Minibinder design against a Clostridium protein kinase domain

Target, a protein kinase domain protein from Clostridium: MSKLYGDYYSGIDVINLKFIGQGTQGKVYFLPPNKVIKIFHSNRSCKDQFYILECAKNSRFFPKVYKHDDYSIVMDFVPGVNLRDYLAKNKLSKKLAFELVELVCEFERLGFTRLDIRAPHIFVQADESIIAIDPRKTFHIVQKYPKKILGTLRKFGYLDQFFSLIKNKYSDKYSHWKNL

Starting binder: DDVDAAAEELRRRLSPAEQRAEIAKVQRRLEAAEERADDEGIDVSKLLTSRDWAFIRLNILLHLQN

Here is the predicted structure of the unmutated complex.
């Protein structure tokens, strides 16, 4: 493929960028010093994810978008360790438990109808704040509780501890989720 | 490089109408594959053939030329 036609996305020549990884919807490349460009397999997937990220543009839980075109989005590089890998090696802290509840509250505030974000799409930062990546079908699917976060906590033996930690501050979520 | 070469071969070998028809079919397969990959947490690249990926690449290149 010619450099002149196939390697420009959002006005950026991507031929020499460092490949970070392949996601479900496309490939991710590093844009130094602190951004990535995601190049989608389809225009529909790109438009759908851009729309979701634009809805979330003022949220601390989502990467900021800087540019986009028909097949690409330039956004924050999200460092850290995904939640599944994090919990395999670390205990569940009070801070992280609260962050997980606040993420779900943020999804509700944004009007997302699906609350079942997958643990590999939640990245734990050095201070244990979290950033969600790769939002999909947030308005097409209905799931009213964070089934996959809770399932991951159960898998690693942290579910009872999670509920103990959140019971007082998030009593409504505790009551809703405890027996699901 | 291999997917780029395959896409150019398809562009050269097929009429524009044939290209549009095949791309439409592959786009539907891509949508289904992305849904399944998301649901199952697996690599989407394993759900499509190399020929499928060549048409996906061709579609992008045709779009960028406009």
């Amino acid at each position: 493929m010619s450099k002149l036609y196939g390697d420009y996305y959002s006005g950026i020549d991507v031929i020499n960028l460092k490949f970070i990884g392949q996601g479900t919807q496309g490939k991710v490349y590093f844009l130094p010093p602190n951004k990535v460009i995601k190049i989608f397999h389809s225009n529909r997937s790109c438009k759908d994810q851009f729309y979701i990220l634009e809805c979330a543009k003022n949220s601390r839980f989502f990467p900021k978008v800087y540019k986009h075109d028909d097949y690409s989005i330039v956004m924050d590089f999200v460092p850290g360790v995904n939640l599944r890998d994090y919990l395999a090696k670390n205990k569940l802290s009070k801070k992280l438990a609260f962050e997980l509840v606040e993420l779900v509250c943020e999804f509700e505030r944004l009007g997302f109808t699906r609350l079942d974000i997958r643990a590999p799409h939640i990245f734990v930062q050095a201070d244990e704040s979290i950033i969600a990546i790769d939002p999909r079908k947030t308005f097409h699917i209905v799931q009213k509780y964070p089934k996959k976060i809770l399932g991951t906590l159960r898998k690693f033996g942290y579910l009872d501890q999670f509920f103990s930690l959140i019971k007082n501050k998030y009593s409504d979520k505790y009551s809703h989720w405890k027996n699901l | 490089d291999d997917v780029d070469a395959a896409a150019e071969e398809l562009r050269r070998r097929l009429s524009p109408a044939e290209q549009r028809a095949e791309i439409a079919k592959v786009q539907r397969r891509l949508e289904a594959a992305e849904e399944r990959a998301d649901d199952e947490g697996i690599d989407v690249s394993k759900l499509l053939t190399s020929r499928d990926w060549a048409f996906i690449r061709l579609n992008i290149l045709l779009h960028l030329q406009n």

All structures and effects on binding described here are computed predictions, not laboratory measurements.

Variant 1. I60A shortens a residue on the binder's third helix that packs against target Y71. Predicted affinity is much lower, and the starting sequence remains the working design. The variant has no reliable pose, but alanine is probably too short to cover the tyrosine ring.

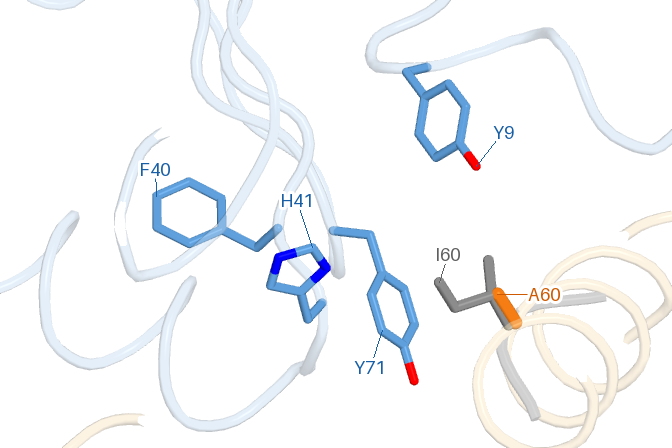
I60A overlaid on the earlier pose, with the old side chain gray, the new one orange and target Y9, F40, H41 and Y71 blue. The close-ups each come from a single predicted structure, whose polar contacts are dashed; the description keeps to bonds found in a majority of the models.

Variant 2. L30Q replaces a second-helix leucine that rests on target H41. The change is expected to hurt badly and is dropped. No clear binding arrangement emerges; a polar amide may be a poor substitute for leucine's nonpolar surface against the histidine ring.

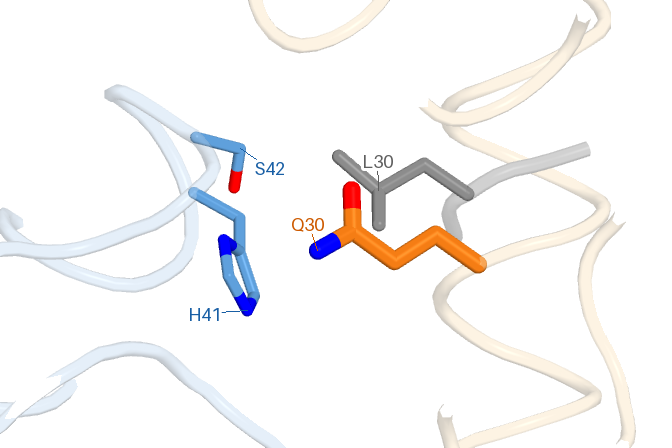
L30Q beside target H41 and S42.

Variant 3. I60W puts a large aromatic group in place of the isoleucine touching target Y71. Predicted affinity falls steeply, so I60 stays. The complex cannot be modelled with confidence, and one possibility is that the broad, rigid indole does not fit here.

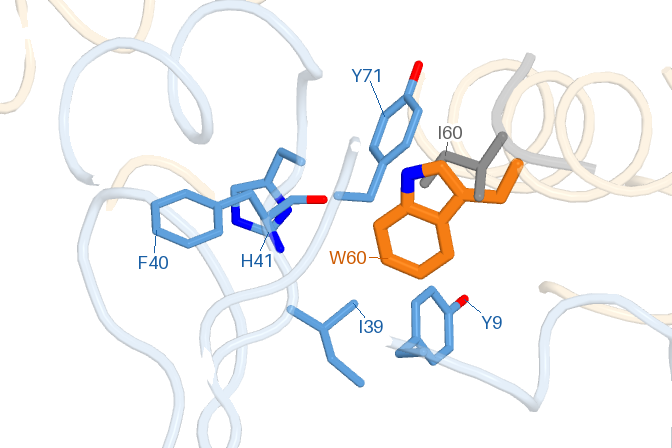
I60W with target Y9, I39, F40, H41 and Y71.

Variant 4. W53Q removes a third-helix tryptophan that lies against target H41. This is expected to hurt and is not kept. The pose becomes uncertain, plausibly because glutamine offers the histidine much less packing surface.

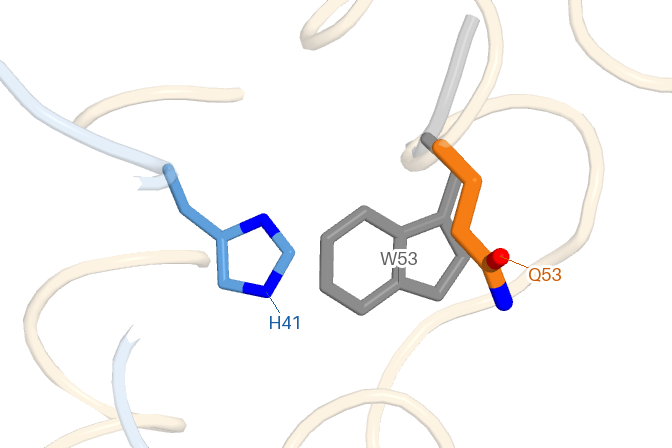
W53Q next to target H41.

Variant 5. S45L alters a binder loop serine with no consistent target contact. Predicted affinity is about the same, and the working design keeps serine. The leucine packs on target Q22, and binder N59 gains a hydrogen bond to target Y71, but these contacts apparently add little.

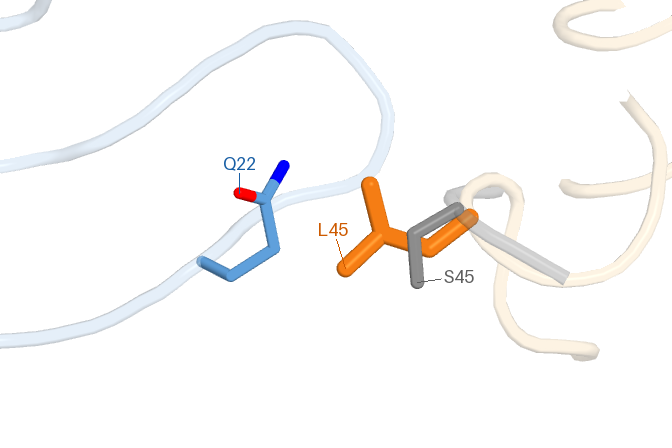
Binder S45L near target Q22.

Variant 6. D4S+E34L changes a first-helix aspartate that grazes target M1 and a second-helix glutamate that packs on target Q25 and hydrogen-bonds to target S45. Predicted affinity is far lower, and neither change is kept. No dependable pose results. Leucine cannot make the glutamate's side-chain hydrogen bonds, which is a possible cause, though the two effects cannot be separated.

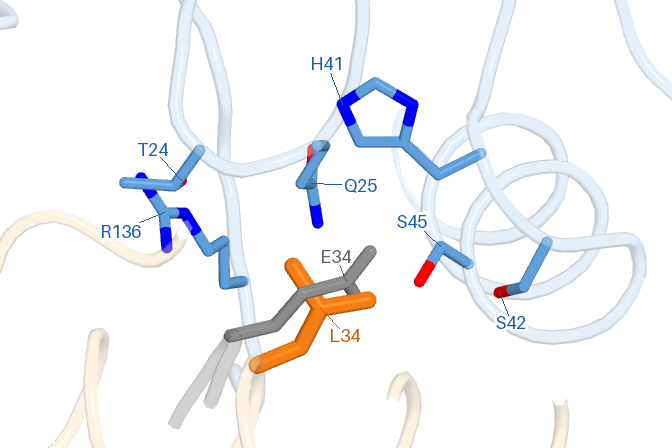
E34L among target T24, Q25, H41, S42, S45 and R136.

Variant 7. D39L+D43E replaces a second-helix aspartate that has a backbone hydrogen bond with target R118, and lengthens a loop aspartate that only brushes target Q22. The pair is expected to hurt severely and is discarded. The binder's placement is unclear. Losing an acid near an arginine may be costly, but either change could be responsible.

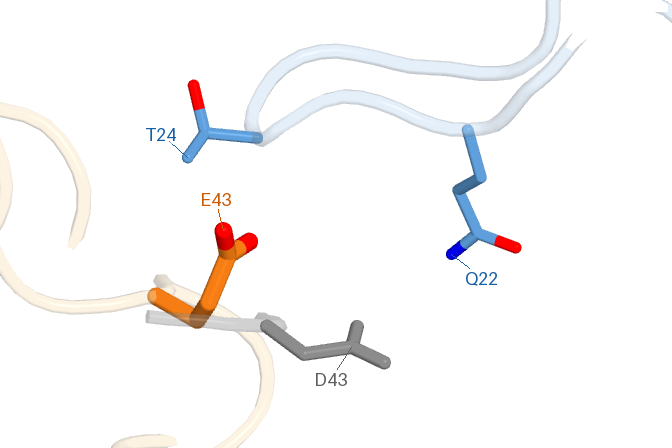
D43E with target Q22 and T24.

Variant 8. L61Y swaps a third-helix leucine that has no stable contact with the target. Predicted affinity is higher, and this becomes the working design. Y61 packs on target L4, while binder I56 loses its packing on target H41. The longer aromatic side chain probably extends the interface toward the target's N-terminus.

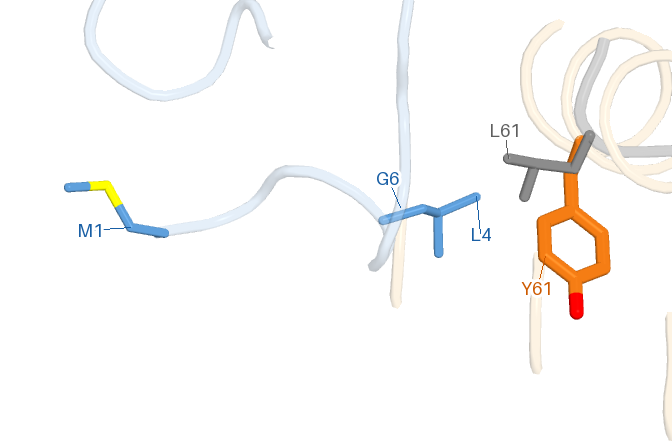
L61Y with target M1, L4 and G6.

Variant 9. I60F+L64G changes two third-helix residues, which pack on target Y71 and Y9 respectively. Predicted affinity drops far below that of the working design, and both are rejected. There is no trustworthy pose. Phenylalanine may fit poorly, as tryptophan seemed to, while glycine removes a packing side chain and tends to destabilize helices.

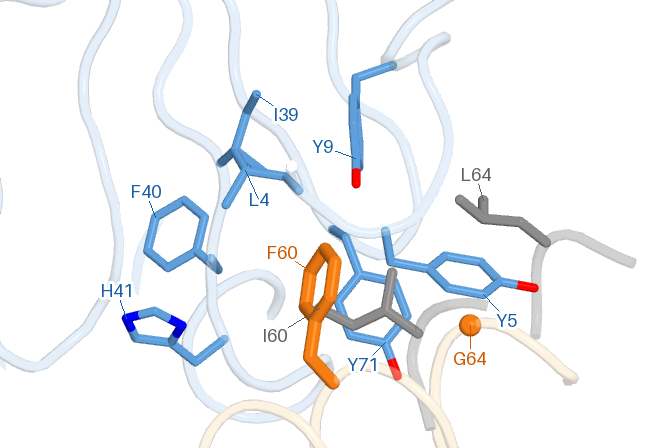
I60F+L64G with target L4, Y5, Y9, I39, F40, H41 and Y71.

Variant 10. I56M replaces a third-helix isoleucine that now makes only marginal contact with target H41. The change is expected to hurt greatly, so isoleucine stays. The pose is unresolved, and so slight a contact does not explain the loss. The compact, branched shape may matter to the binder's own packing.

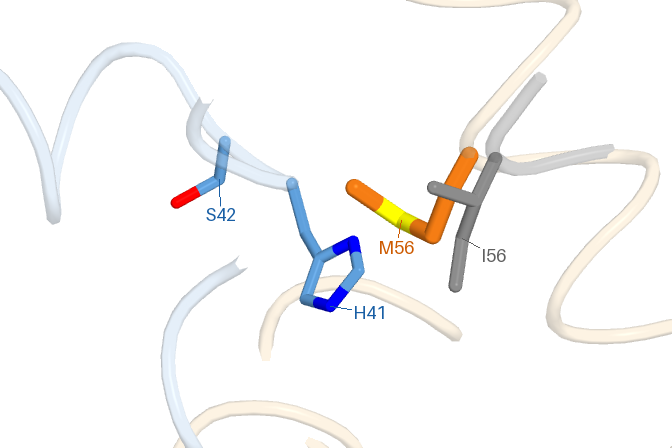
I56M near target H41 and S42.

Variant 11. W53V puts a small nonpolar residue in place of the tryptophan on target H41. With predicted affinity much lower, it is set aside. No convincing complex forms in the prediction. Since glutamine also does poorly, the position seems to need tryptophan's size or ring, beyond hydrophobicity alone.

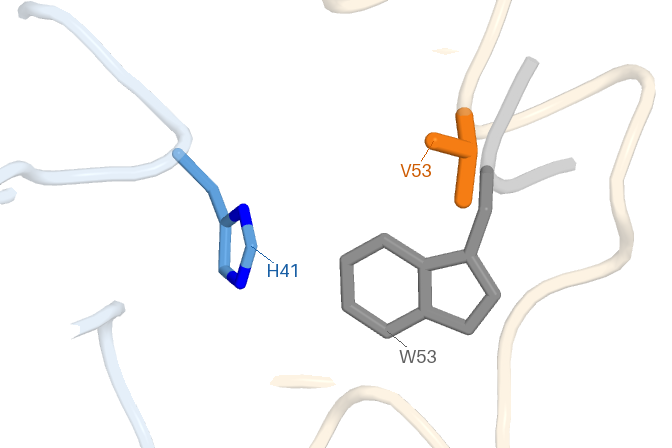
W53V beside target H41.

Variant 12. D38Y replaces a second-helix aspartate that packs and forms a salt bridge with target R136 and has a backbone hydrogen bond with target R118. This is expected to help and joins L61Y in the working design. Y38 gives up those polar bonds and packs on target R118, H121 and R136. Binder E31 moves its salt bridge from target R44 to R136, and binder D4 and A7 now pack on target Y5. Aromatic rings sit well against arginine and histidine, which may outweigh the lost charge pair.

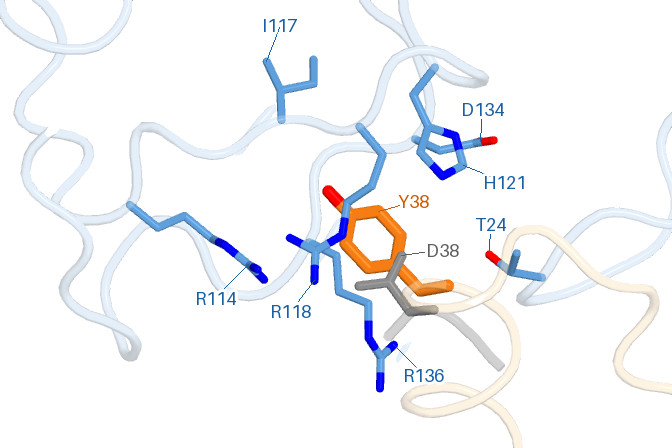
D38Y among target T24, R114, I117, R118, H121, D134 and R136.

Variant 13. E35D+I60R shortens a second-helix glutamate that forms salt bridges with target R136 and K137, and replaces the isoleucine on target Y71. Predicted affinity is higher, and both changes enter the working design. D35 keeps the salt bridges and adds packing on K137. R60 still packs on Y71, and also packs on and hydrogen-bonds to target Y9. Unlike alanine or the rigid rings, arginine may have both the reach and the flexibility for this site, although neither change can be credited alone.

Nearby, binder E31 trades its salt bridge with target R136 for a backbone hydrogen bond, E34 hydrogen-bonds to target H41, and Y38 reaches target R114. Binder A7 and A37 lose their packing on target Y5 and T24, respectively.

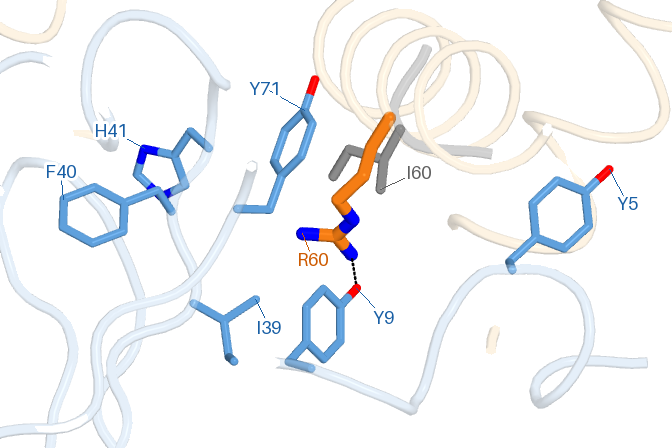
I60R with target Y5, Y9, I39, F40, H41 and Y71.

Variant 14. D4N neutralizes a first-helix aspartate that at this stage has no persistent target contact. Predicted affinity is essentially unchanged, and D4 is retained. N4 packs on target Y5, a contact that seems too peripheral to matter.

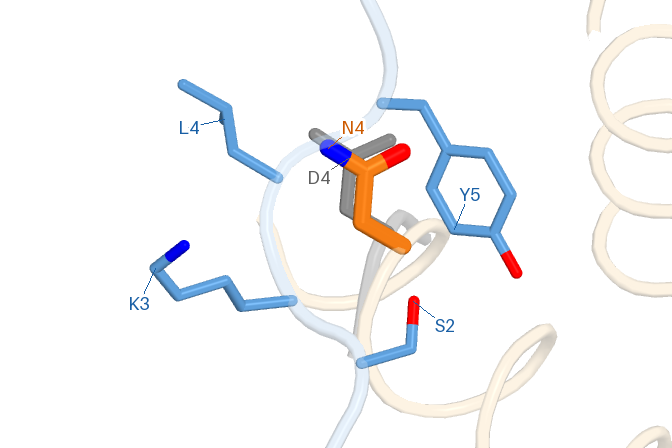
D4N with target S2, K3, L4 and Y5.

Variant 15. I56F enlarges the isoleucine that once again packs on target H41. It is expected to hurt substantially and is not carried forward. The binder has no well-defined pose. Together with the methionine result, this suggests a snug space suited to isoleucine's shape.

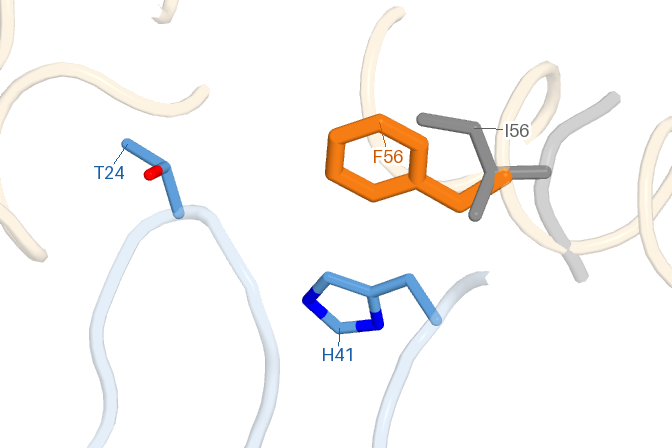
I56F near target T24 and H41.

The best design carries E35D+D38Y+I60R+L61Y. Its predicted affinity is far higher than that of the starting binder, and its interface is modelled with confidence.

Final binder: DDVDAAAEELRRRLSPAEQRAEIAKVQRRLEAAEDRAYDEGIDVSKLLTSRDWAFIRLNRYLHLQN

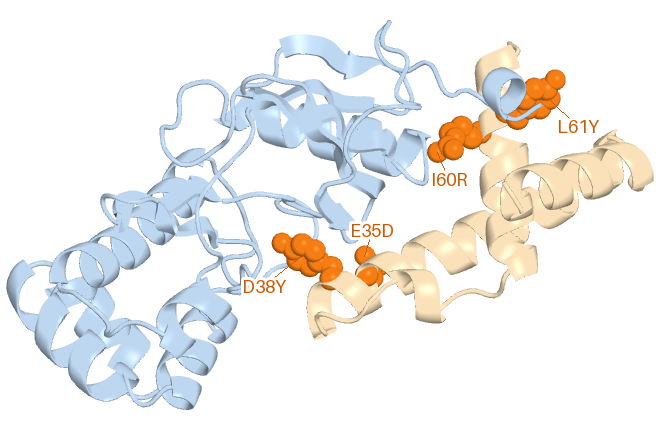
The final complex, with the target pale blue, the binder pale orange and side chains that differ from the start as orange spheres.

The predictions favor nonpolar packing around target H41, supplied by binder L30, W53 and I56. Every replacement tried at these positions is expected to hurt, whether polar at 30, smaller at 53, or longer or bulkier at 56.

Against the target's basic patch, they favor an aromatic residue among acids. Binder Y38 packs on target R114, H121 and R136, while binder E31, E34, D35 and D39 form salt bridges to target R114, R136 or K137. E34 also hydrogen-bonds to target H41 and S45. Leucine at 34 or 39 looks risky, though each was tried only with another change.

At the target's tyrosines, the favored binder has a long, flexible hydrogen-bonding residue at 60, reaching Y9 and Y71, and an aromatic at 61, which ends up on Y5. Binder H63 and L64 also pack on target Y71, with H63 hydrogen-bonding to target D70. Alanine and large rings at 60 are disfavored, and added contacts at binder positions 4 and 45 bring no clear predicted benefit.